Client: I have two sequences, a target and a starting minibinder of 94 residues.
The target, an EthD family reductase from Nitrososphaerota: MIKLMYILKRREGMSREEFREYWLKNHAPIVLKMPKLRKYVVNVSSGDSEFDGVAELWFDTADDMNTALKSEEGRAVVKDAGNFVSKAYVLTVEEHSLL
The starting binder: SDESDEAEQAEILARLKEALKTPDEEAVLDVLEEAAGIDAESNPDFFDAMGQIIREAYRKSDGEDREFVQYARFQYANFMAANGLAVEVDLYDQ

Co-folded model of the target and the binder:
């Protein structure tokens, strides 16, 4: 299982509440349609921070992730990101659960 | 081999330039998937060149062309991350 992680800054002119609302109400339903997506977690910053949120997406393999990104649904996710995101740091991570 | 790798990489870069110039979403995704098979640690100049092509396309774009290049910039980050490269993307880079 592989995890794709996005560390996000919101679009200029958008409040933190507007960012959270758009993400949960508009963007997340689009993300949930992606094929091969096993789990999706939305993390909104709880206070003042340089970063406004962290998205976590789980896939079984990198091939499944690439399939999702190329799908119509994955393309729609990426096109919608411009509506609420100004900057993203994107990486895959090796997850180690210690509890 | 090094010579075969350089020719392959040059061909990939040329395809990326063309896909961004004559906007072609399928062509961009095909190029990015092929590039993701190239080892980034062994080929840093290739990935630097890809990033420069996308930044230059963004700088030159406006209107509808800009939206397409923004999409391509984000997909570049996604495919590179999916293949083990941590990437920063700035959608509104000005």
């Amino acid at each position: 299982m592989i995890k794709l992680m996005y560390i996000l800054k919101r679009r200029e002119g958008m409040s933190r509440e507007e960012f959270r609302e758009y993400w949960l109400k508009n963007h997340a339903p689009i993300v949930l349609k992606m094929p091969k997506l096993r789990k999706y977690v939305v993390n909104v910053s709880s206070g003042d921070s340089e970063f406004d949120g962290v998205a976590e997406l789980w896939f079984d393999t990198a091939d499944d992730m690439n399939t999702a990104l190329k799908s119509e649904e994955g393309r729609a996710v990426v096109k919608d990101a411009g509506n609420f995101v100004s900057k993203a740091y994107v990486l895959t991570v090796e997850e180690h659960s210690l509890l | 081999s090094d010579e075969s790798d350089e020719a392959e990489q040059a061909e990939i870069l040329a395809r990326l330039k063309e896909a961004l110039k004559t906007p072609d979403e399928e062509a961009v995704l095909d190029v990015l998937e092929e590039a993701a098979g190239i080892d980034a640690e062994s080929n840093p100049d290739f990935f630097d060149a890809m990033g420069q092509i996308i930044r230059e396309a963004y700088r030159k774009s406006d209107g509808e062309d800009r939206e397409f290049v923004q999409y391509a910039r984000f997909q570049y980050a996604n495919f590179m991350a999916a293949n083990g490269l941590a990437v920063e993307v700035d959608l509104y880079d000005q």
Where do they meet?

Consultant: On the target, the site combines a helical stretch from D63 to G82, a strand from S86 to T92, and Y6 nearby. The helical stretch carries positive charges at K70, R75 and K79; the strand offers V90, L91 and exposed backbone. On the binder, helix 2 points acids (E25, E26, D30, E33) at those charges. Helix 4 packs Y71, F74, N78, F79 and A81 against the target's helices and strand. The short strand 87-90 pairs with the target's strand, and L91 and Y92 finish the contact near target S86. Structures and stronger-or-weaker calls alike are computed from predicted complexes; nothing here is measured.

Client: If F79->L + Y92->N were made, would you call the result a stronger or weaker binder?

Consultant: Weaker, and by a wide predicted margin, so the starting design stays the best design so far. F79, on helix 4, packs on target N66, L69 and K70; the leucine holds no steady contact. Y92, in the end loop, packs on target R11 and S86, and its side chain hydrogen-bonds to the backbone of G82. Asparagine keeps only S86. Both mutations remove an aromatic ring, which probably matters, but their shares can't be separated.

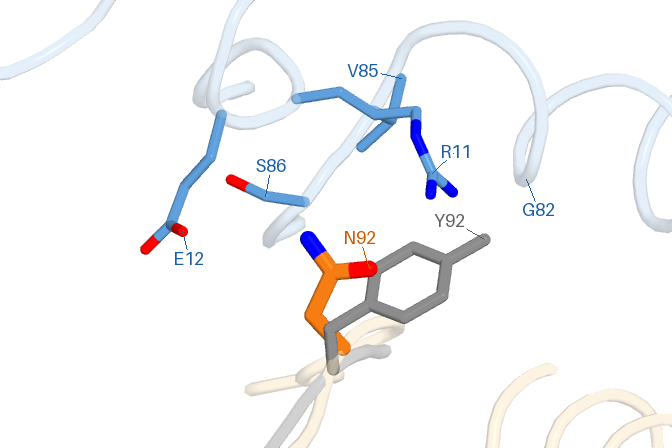
Y92->N on the binder, old side chain gray and new one orange, beside target R11, G82 and S86 in blue. In every panel, a dashed line is a polar contact in that particular model; the description keeps to bonds found in a majority of the models.

Client: Does F74->V + Q75->W damage binding to the target?

Consultant: It does; predicted binding suffers, and the mutant is set aside. F74, mid helix 4, touches target Y6, V78, A81 and A88, while valine reaches only V78, probably because it is smaller. Q75's side chain bonds to the backbone of target L69; tryptophan instead bonds to N66 and packs on L69. Helix 2 also loses salt bridges, E25 to K79 and E26 to R75. The two mutations aren't told apart.

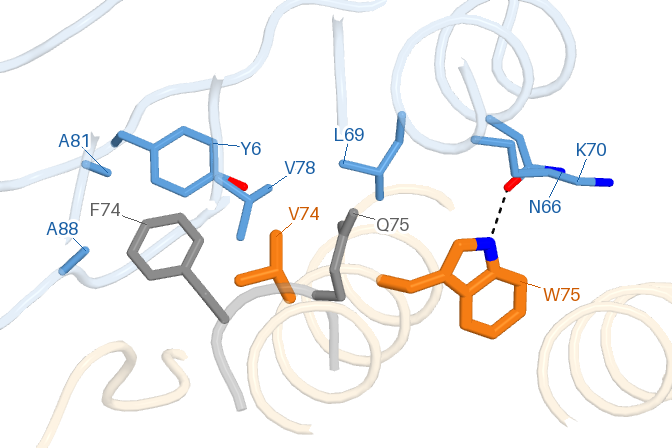
F74->V and Q75->W on the binder, near target Y6, L69, V78 and A88.

Client: Could you give me your best estimate of whether Q75->Y + A81->Y + G84->E strengthens, weakens or preserves binding?

Consultant: Weakens it, severely, by this estimate, so nothing carries forward. The mutant has no reliable predicted placement, and its new contacts can't be read. What is at stake is clearer: Q75's bond to target L69, and A81, which packs on target V90 and L91 while its backbone bonds to T92. G84, in the following loop, only grazes T92. A tyrosine may simply be too big for A81's place, but that is a guess from size.

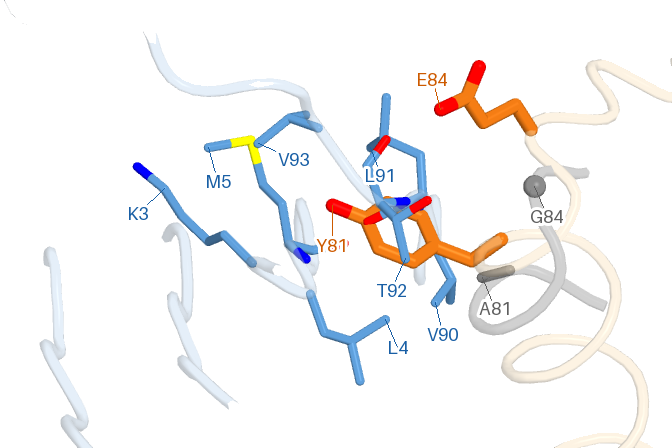
A81->Y and G84->E laid onto the earlier design's pose, near target V90, L91 and T92.

Client: What happens to binding if we go with E25->L + A81->G + Y92->F?

Consultant: It gets much weaker in the predictions, and the best design so far is unchanged. On helix 2, E25 forms salt bridges with target R75 and K79; leucine merely grazes K70 and R75. Glycine at 81 loses the packing and the backbone bond to T92. Phenylalanine at 92 keeps a ring but loses the bond to G82's backbone and the packing on R11 and S86. An uncharged leucine facing two positive charges is one plausible cause among three.

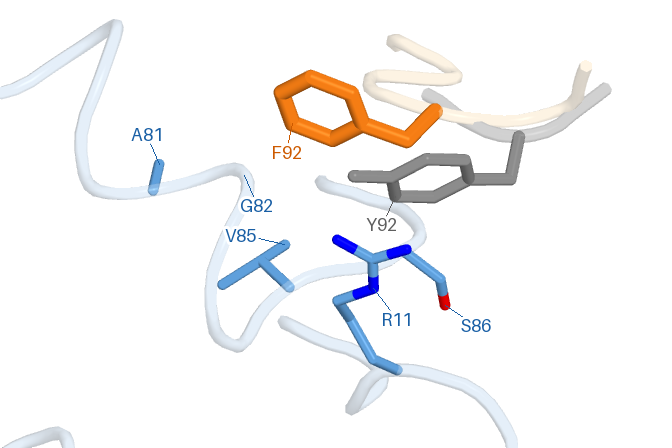
Y92->F on the binder, near target R11, G82 and S86.

Client: If E26->D + A86->T were made, would you call that stronger or weaker?

Consultant: Stronger, by prediction, and this mutant becomes the best design so far. D26, on helix 2, keeps the salt bridge with target R75, as the charge is the same. At 86, in the loop before the binder's strand, alanine only grazes target V90 and L91, whereas threonine packs on L91, perhaps thanks to its extra bulk. D90 also gains a salt bridge with target K87. Which mutation helps more is unknown.

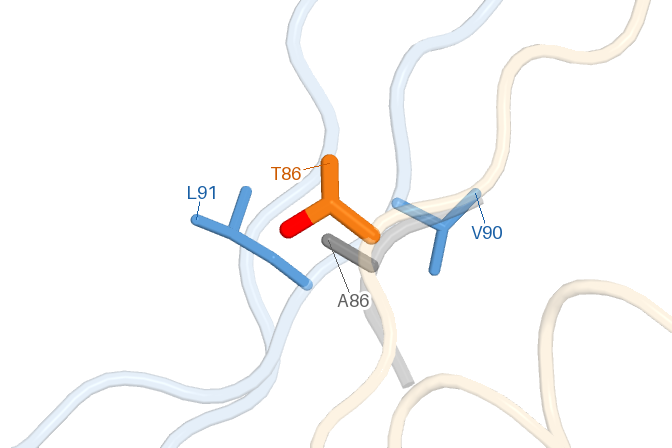
A86->T on the binder, near target V90 and L91.

Client: Does E25->R + A81->M damage binding?

Consultant: It does; predicted binding suffers badly, and the mutant is dropped. Again there is no dependable placement, so the contacts can't explain the result. Arginine at 25 would put a positive charge where glutamate pairs with target R75 and K79, and repulsion is a fair inference. Methionine at 81 is also much larger than the alanine that packs on target V90 and L91. Either could be responsible.

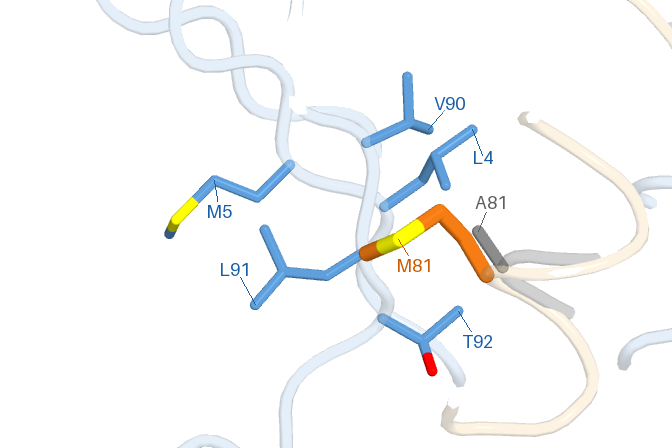
A81->M laid onto the earlier design's pose, near target V90, L91 and T92.

Client: Your best estimate for D90->N + L91->R: does it strengthen, weaken or preserve binding?

Consultant: Preserves it, by this estimate; with no predicted gain, the best design so far stays. D90, at the end of the binder's strand, loses its salt bridge with target K87, and asparagine just grazes K87 and S86. Next door, R91 gives up target V85 but still packs on S86 and keeps the backbone-to-backbone bond there. That bond doesn't depend on a particular side chain, which may be why the swap is tolerated.

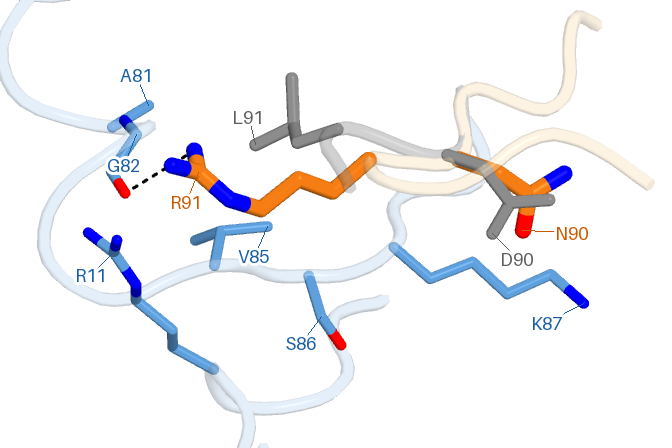
D90->N and L91->R on the binder, near target V85, S86 and K87.

Client: What happens to binding if we go with F74->Y + F79->Q?

Consultant: It gets weaker, as predicted, and isn't adopted. Y74 keeps all of F74's contacts: target Y6, V78, A81 and A88. At 79, phenylalanine packs on target N66 and L69, while glutamine only grazes N66. The contacts therefore point to 79, where a polar side chain probably suits L69 poorly, though the added hydroxyl at 74 isn't cleared.

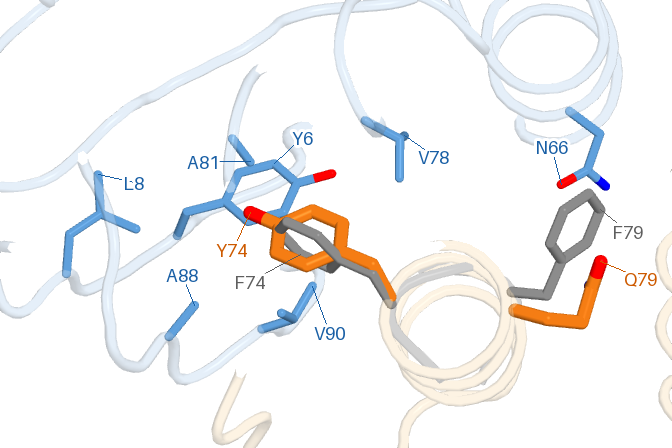
F74->Y and F79->Q on the binder, near target Y6, N66, V78 and A88.

Client: If E25->V + E88->D were made, stronger or weaker?

Consultant: Weaker, far weaker by prediction, so the mutant is discarded. D88, on the binder's strand, keeps everything E88 had: packing on target K87 and Y89 and the salt bridge with K87. V25 loses both salt bridges and only grazes R75. The missing negative charge at 25 is the likelier cause, though T86 also loses its packing on target L91.

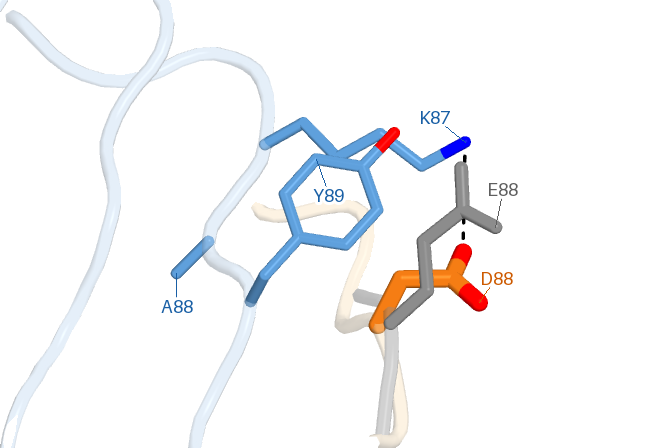
E88->D on the binder, near target K87 and Y89.

Client: Does Q75->F + F79->V + D90->E damage binding?

Consultant: It does; predicted binding suffers, and the best design so far holds. F75 packs on target L69 and K70 but gives up the bond to L69's backbone. V79 only grazes M65 and N66, probably because it is too short. E90 has the same charge as aspartate yet loses the salt bridge with K87. On helix 2, E25 loses K79 and D26 loses R75, while E67 gains a bridge to K79. No single mutation can be blamed.

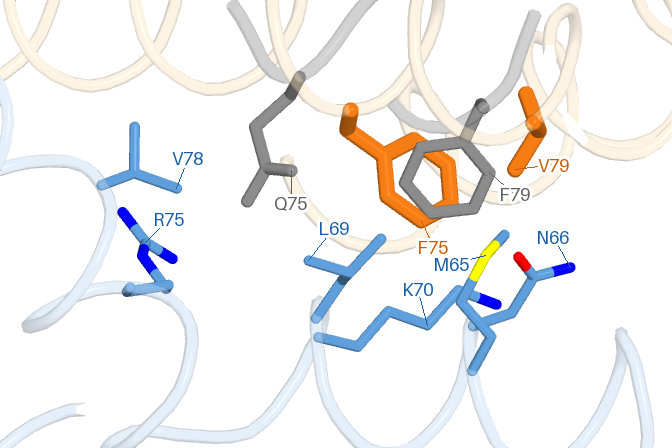
Q75->F and F79->V on the binder, near target N66, L69 and K70.

Client: Would E25->N + E33->V + V87->A strengthen, weaken or preserve binding, at your best estimate?

Consultant: Weakens it, by a large margin on this estimate, so it isn't kept. N25 holds no steady contact where glutamate bridges target R75 and K79. V33, further along helix 2, packs on target K70 but can't form E33's salt bridge. A87 keeps the backbone-to-backbone bond with target V90. Lost negative charge on helix 2 is the natural inference, with the split between 25 and 33 unresolved.

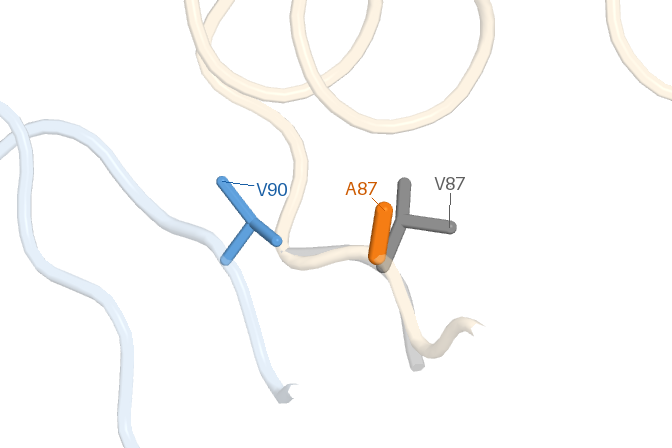
V87->A on the binder's strand, near target V90.

Client: What happens to binding with D26->H + F74->V?

Consultant: It gets weaker in the predictions, and the mutant is passed over. H26 loses the salt bridge with target R75 and finds no steady contact. V74 again reaches only V78, losing Y6, A81 and A88. Lost charge pairing and lost bulk are both reasonable explanations, and they arrive together.

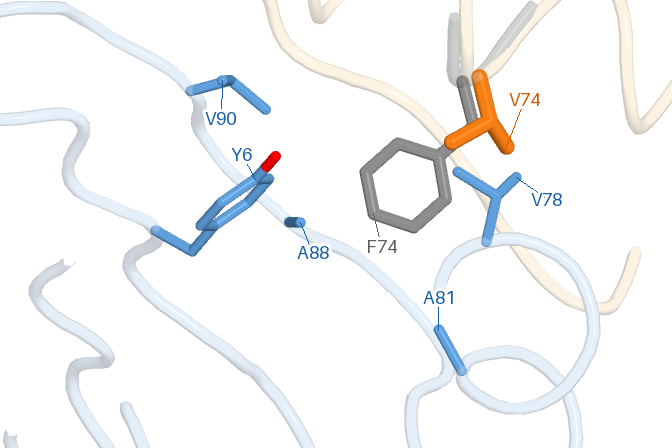
F74->V on the binder, near target Y6, V78, A81 and A88.

Client: If G37->K + Y71->F + E88->M were made, stronger or weaker?

Consultant: Stronger, by prediction, and this is now the best design so far. K37, on helix 2, touches nothing steadily, as glycine did before it. F71, on helix 4, still packs on target R75, V78 and K79, so those contacts don't need tyrosine's hydroxyl. M88 gives up the salt bridge with K87 and packs on Y89 alone. L91 also gains packing on target A81. The contacts don't clearly explain the gain or assign it.

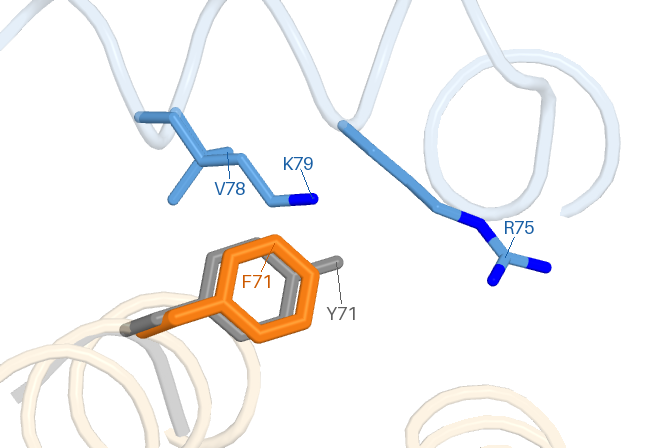
Y71->F on the binder, near target R75, V78 and K79.

Client: Does E64->K + M88->E damage binding?

Consultant: It doesn't; predicted binding is stable, and the best design so far remains. K64, early in helix 4, has no steady contact, and neither did E64. E88 recovers its salt bridge with target K87 and packs on K87 and Y89. Charge pairing and methionine's greasier contact may be worth about the same here.

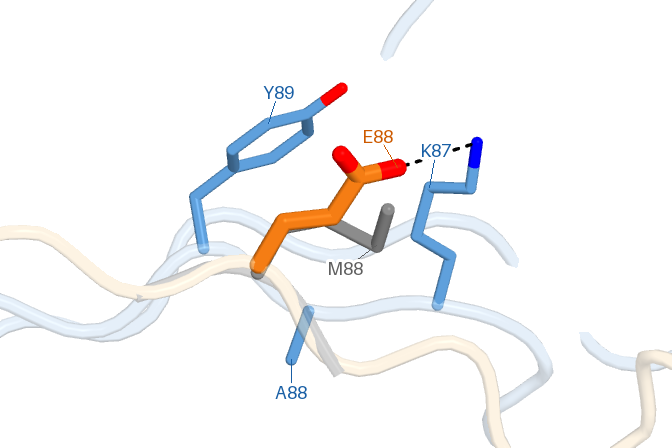
M88->E on the binder, near target K87 and Y89.

Client: Best estimate for A36->S + A82->G: strengthens, weakens or preserves?

Consultant: Strengthens, by this estimate, and both mutations are carried forward. S36, on helix 2, now grazes target N66. G82, at the end of helix 4, still grazes M65 and T92 but no longer N66. Nearby, E33 adds packing on K70 to its salt bridge. These changes are too small to explain the improvement with any confidence.

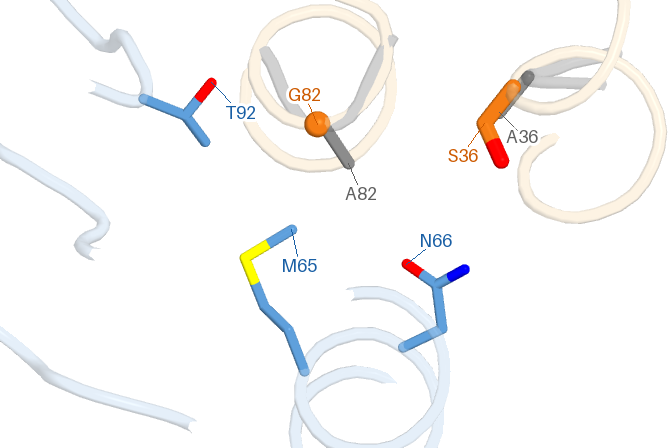
A36->S and A82->G on the binder, near target M65, N66 and T92.

Client: What happens to binding if we go with F74->L + A81->D?

Consultant: It gets much weaker, by prediction, and the mutant is rejected. L74 keeps only V78 of F74's four partners. D81 still packs on target V90 and L91, and its side chain bonds to T92, so contacts alone don't condemn it. A charge beside those two hydrophobic residues may be costly, but the smaller side chain at 74 could account for much of the loss.

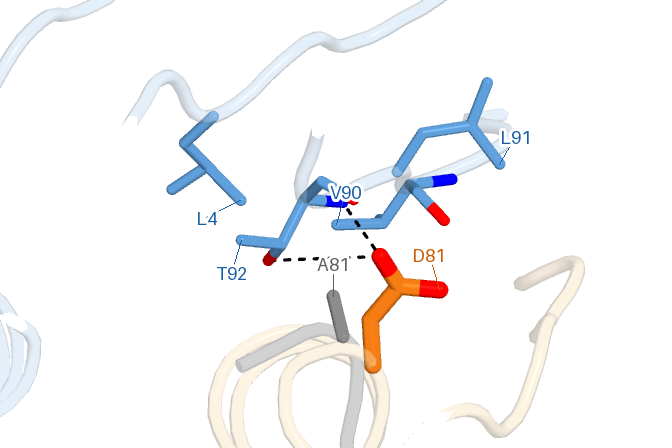
A81->D on the binder, near target V90, L91 and T92.

Client: If P44->R + M88->E were made, stronger or weaker?

Consultant: Neither; the prediction is comparable to before, so the best design so far stands. R44, on helix 3, has no steady contact, like the proline it replaces. E88 again regains the K87 salt bridge, with no net predicted benefit.

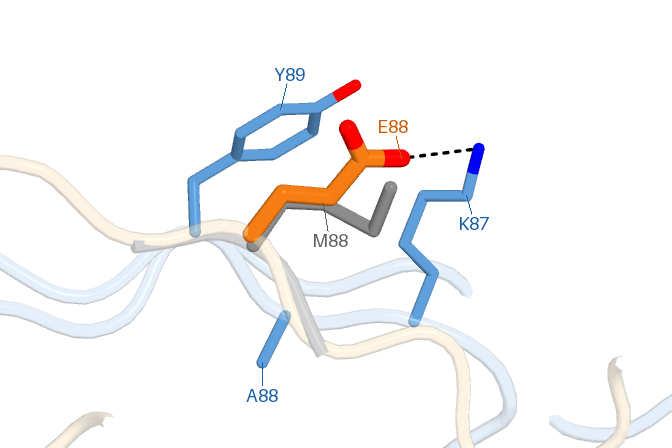
M88->E on the binder, near target K87, A88 and Y89.

Client: So which design comes out on top?

Consultant: The one carrying E26->D, A36->S, G37->K, Y71->F, A82->G, A86->T and E88->M, predicted to bind far better than the start.
Its sequence: SDESDEAEQAEILARLKEALKTPDEDAVLDVLEEASKIDAESNPDFFDAMGQIIREAYRKSDGEDREFVQFARFQYANFMAGNGLTVMVDLYDQ

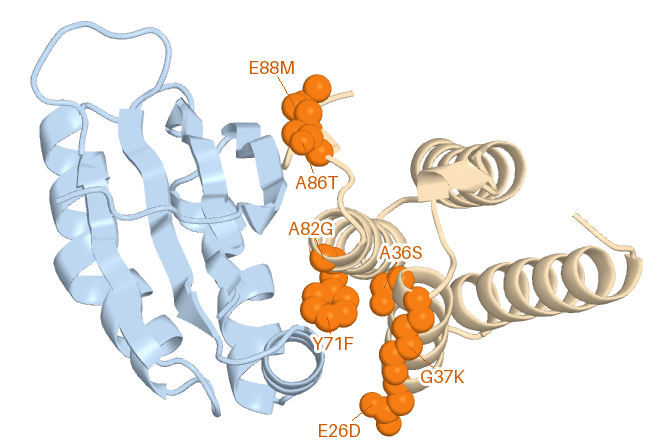
The whole final complex, target pale blue and binder pale orange, with the side chains that differ from the start as orange spheres.

Client: What does this target want from a binder, then?

Consultant: The predictions favor acids on helix 2, facing target K70, R75 and K79. Keep glutamate at 25: leucine, arginine, valine and asparagine all came with large losses, though never alone. At 26, aspartate preserves the pairing with R75, while histidine loses it.

On helix 4, keep phenylalanine at 74 and 79. Smaller replacements at either shed contacts in mutants that all scored as weaker, as did polar glutamine at 79. Tyrosine at 74 kept its contacts, but its effect is unresolved. Phenylalanine serves at 71. Keep glutamine at 75, since aromatic replacements never accompanied a gain. Keep alanine at 81: glycine, aspartate and the bulky tyrosine and methionine all appeared in much weaker mutants.

At the far end, threonine at 86 reaches target L91, and tyrosine at 92 looks worth keeping, ring and hydroxyl both. The strand is more forgiving: 88 accepts glutamate or methionine about equally, and changing 90 and 91 together cost little.

Avoid removing or reversing the charge at 25, shrinking the helix 4 aromatics, or crowding 81. Most of these mutations were tried in company, so treat each as a strong hint, not a proven rule.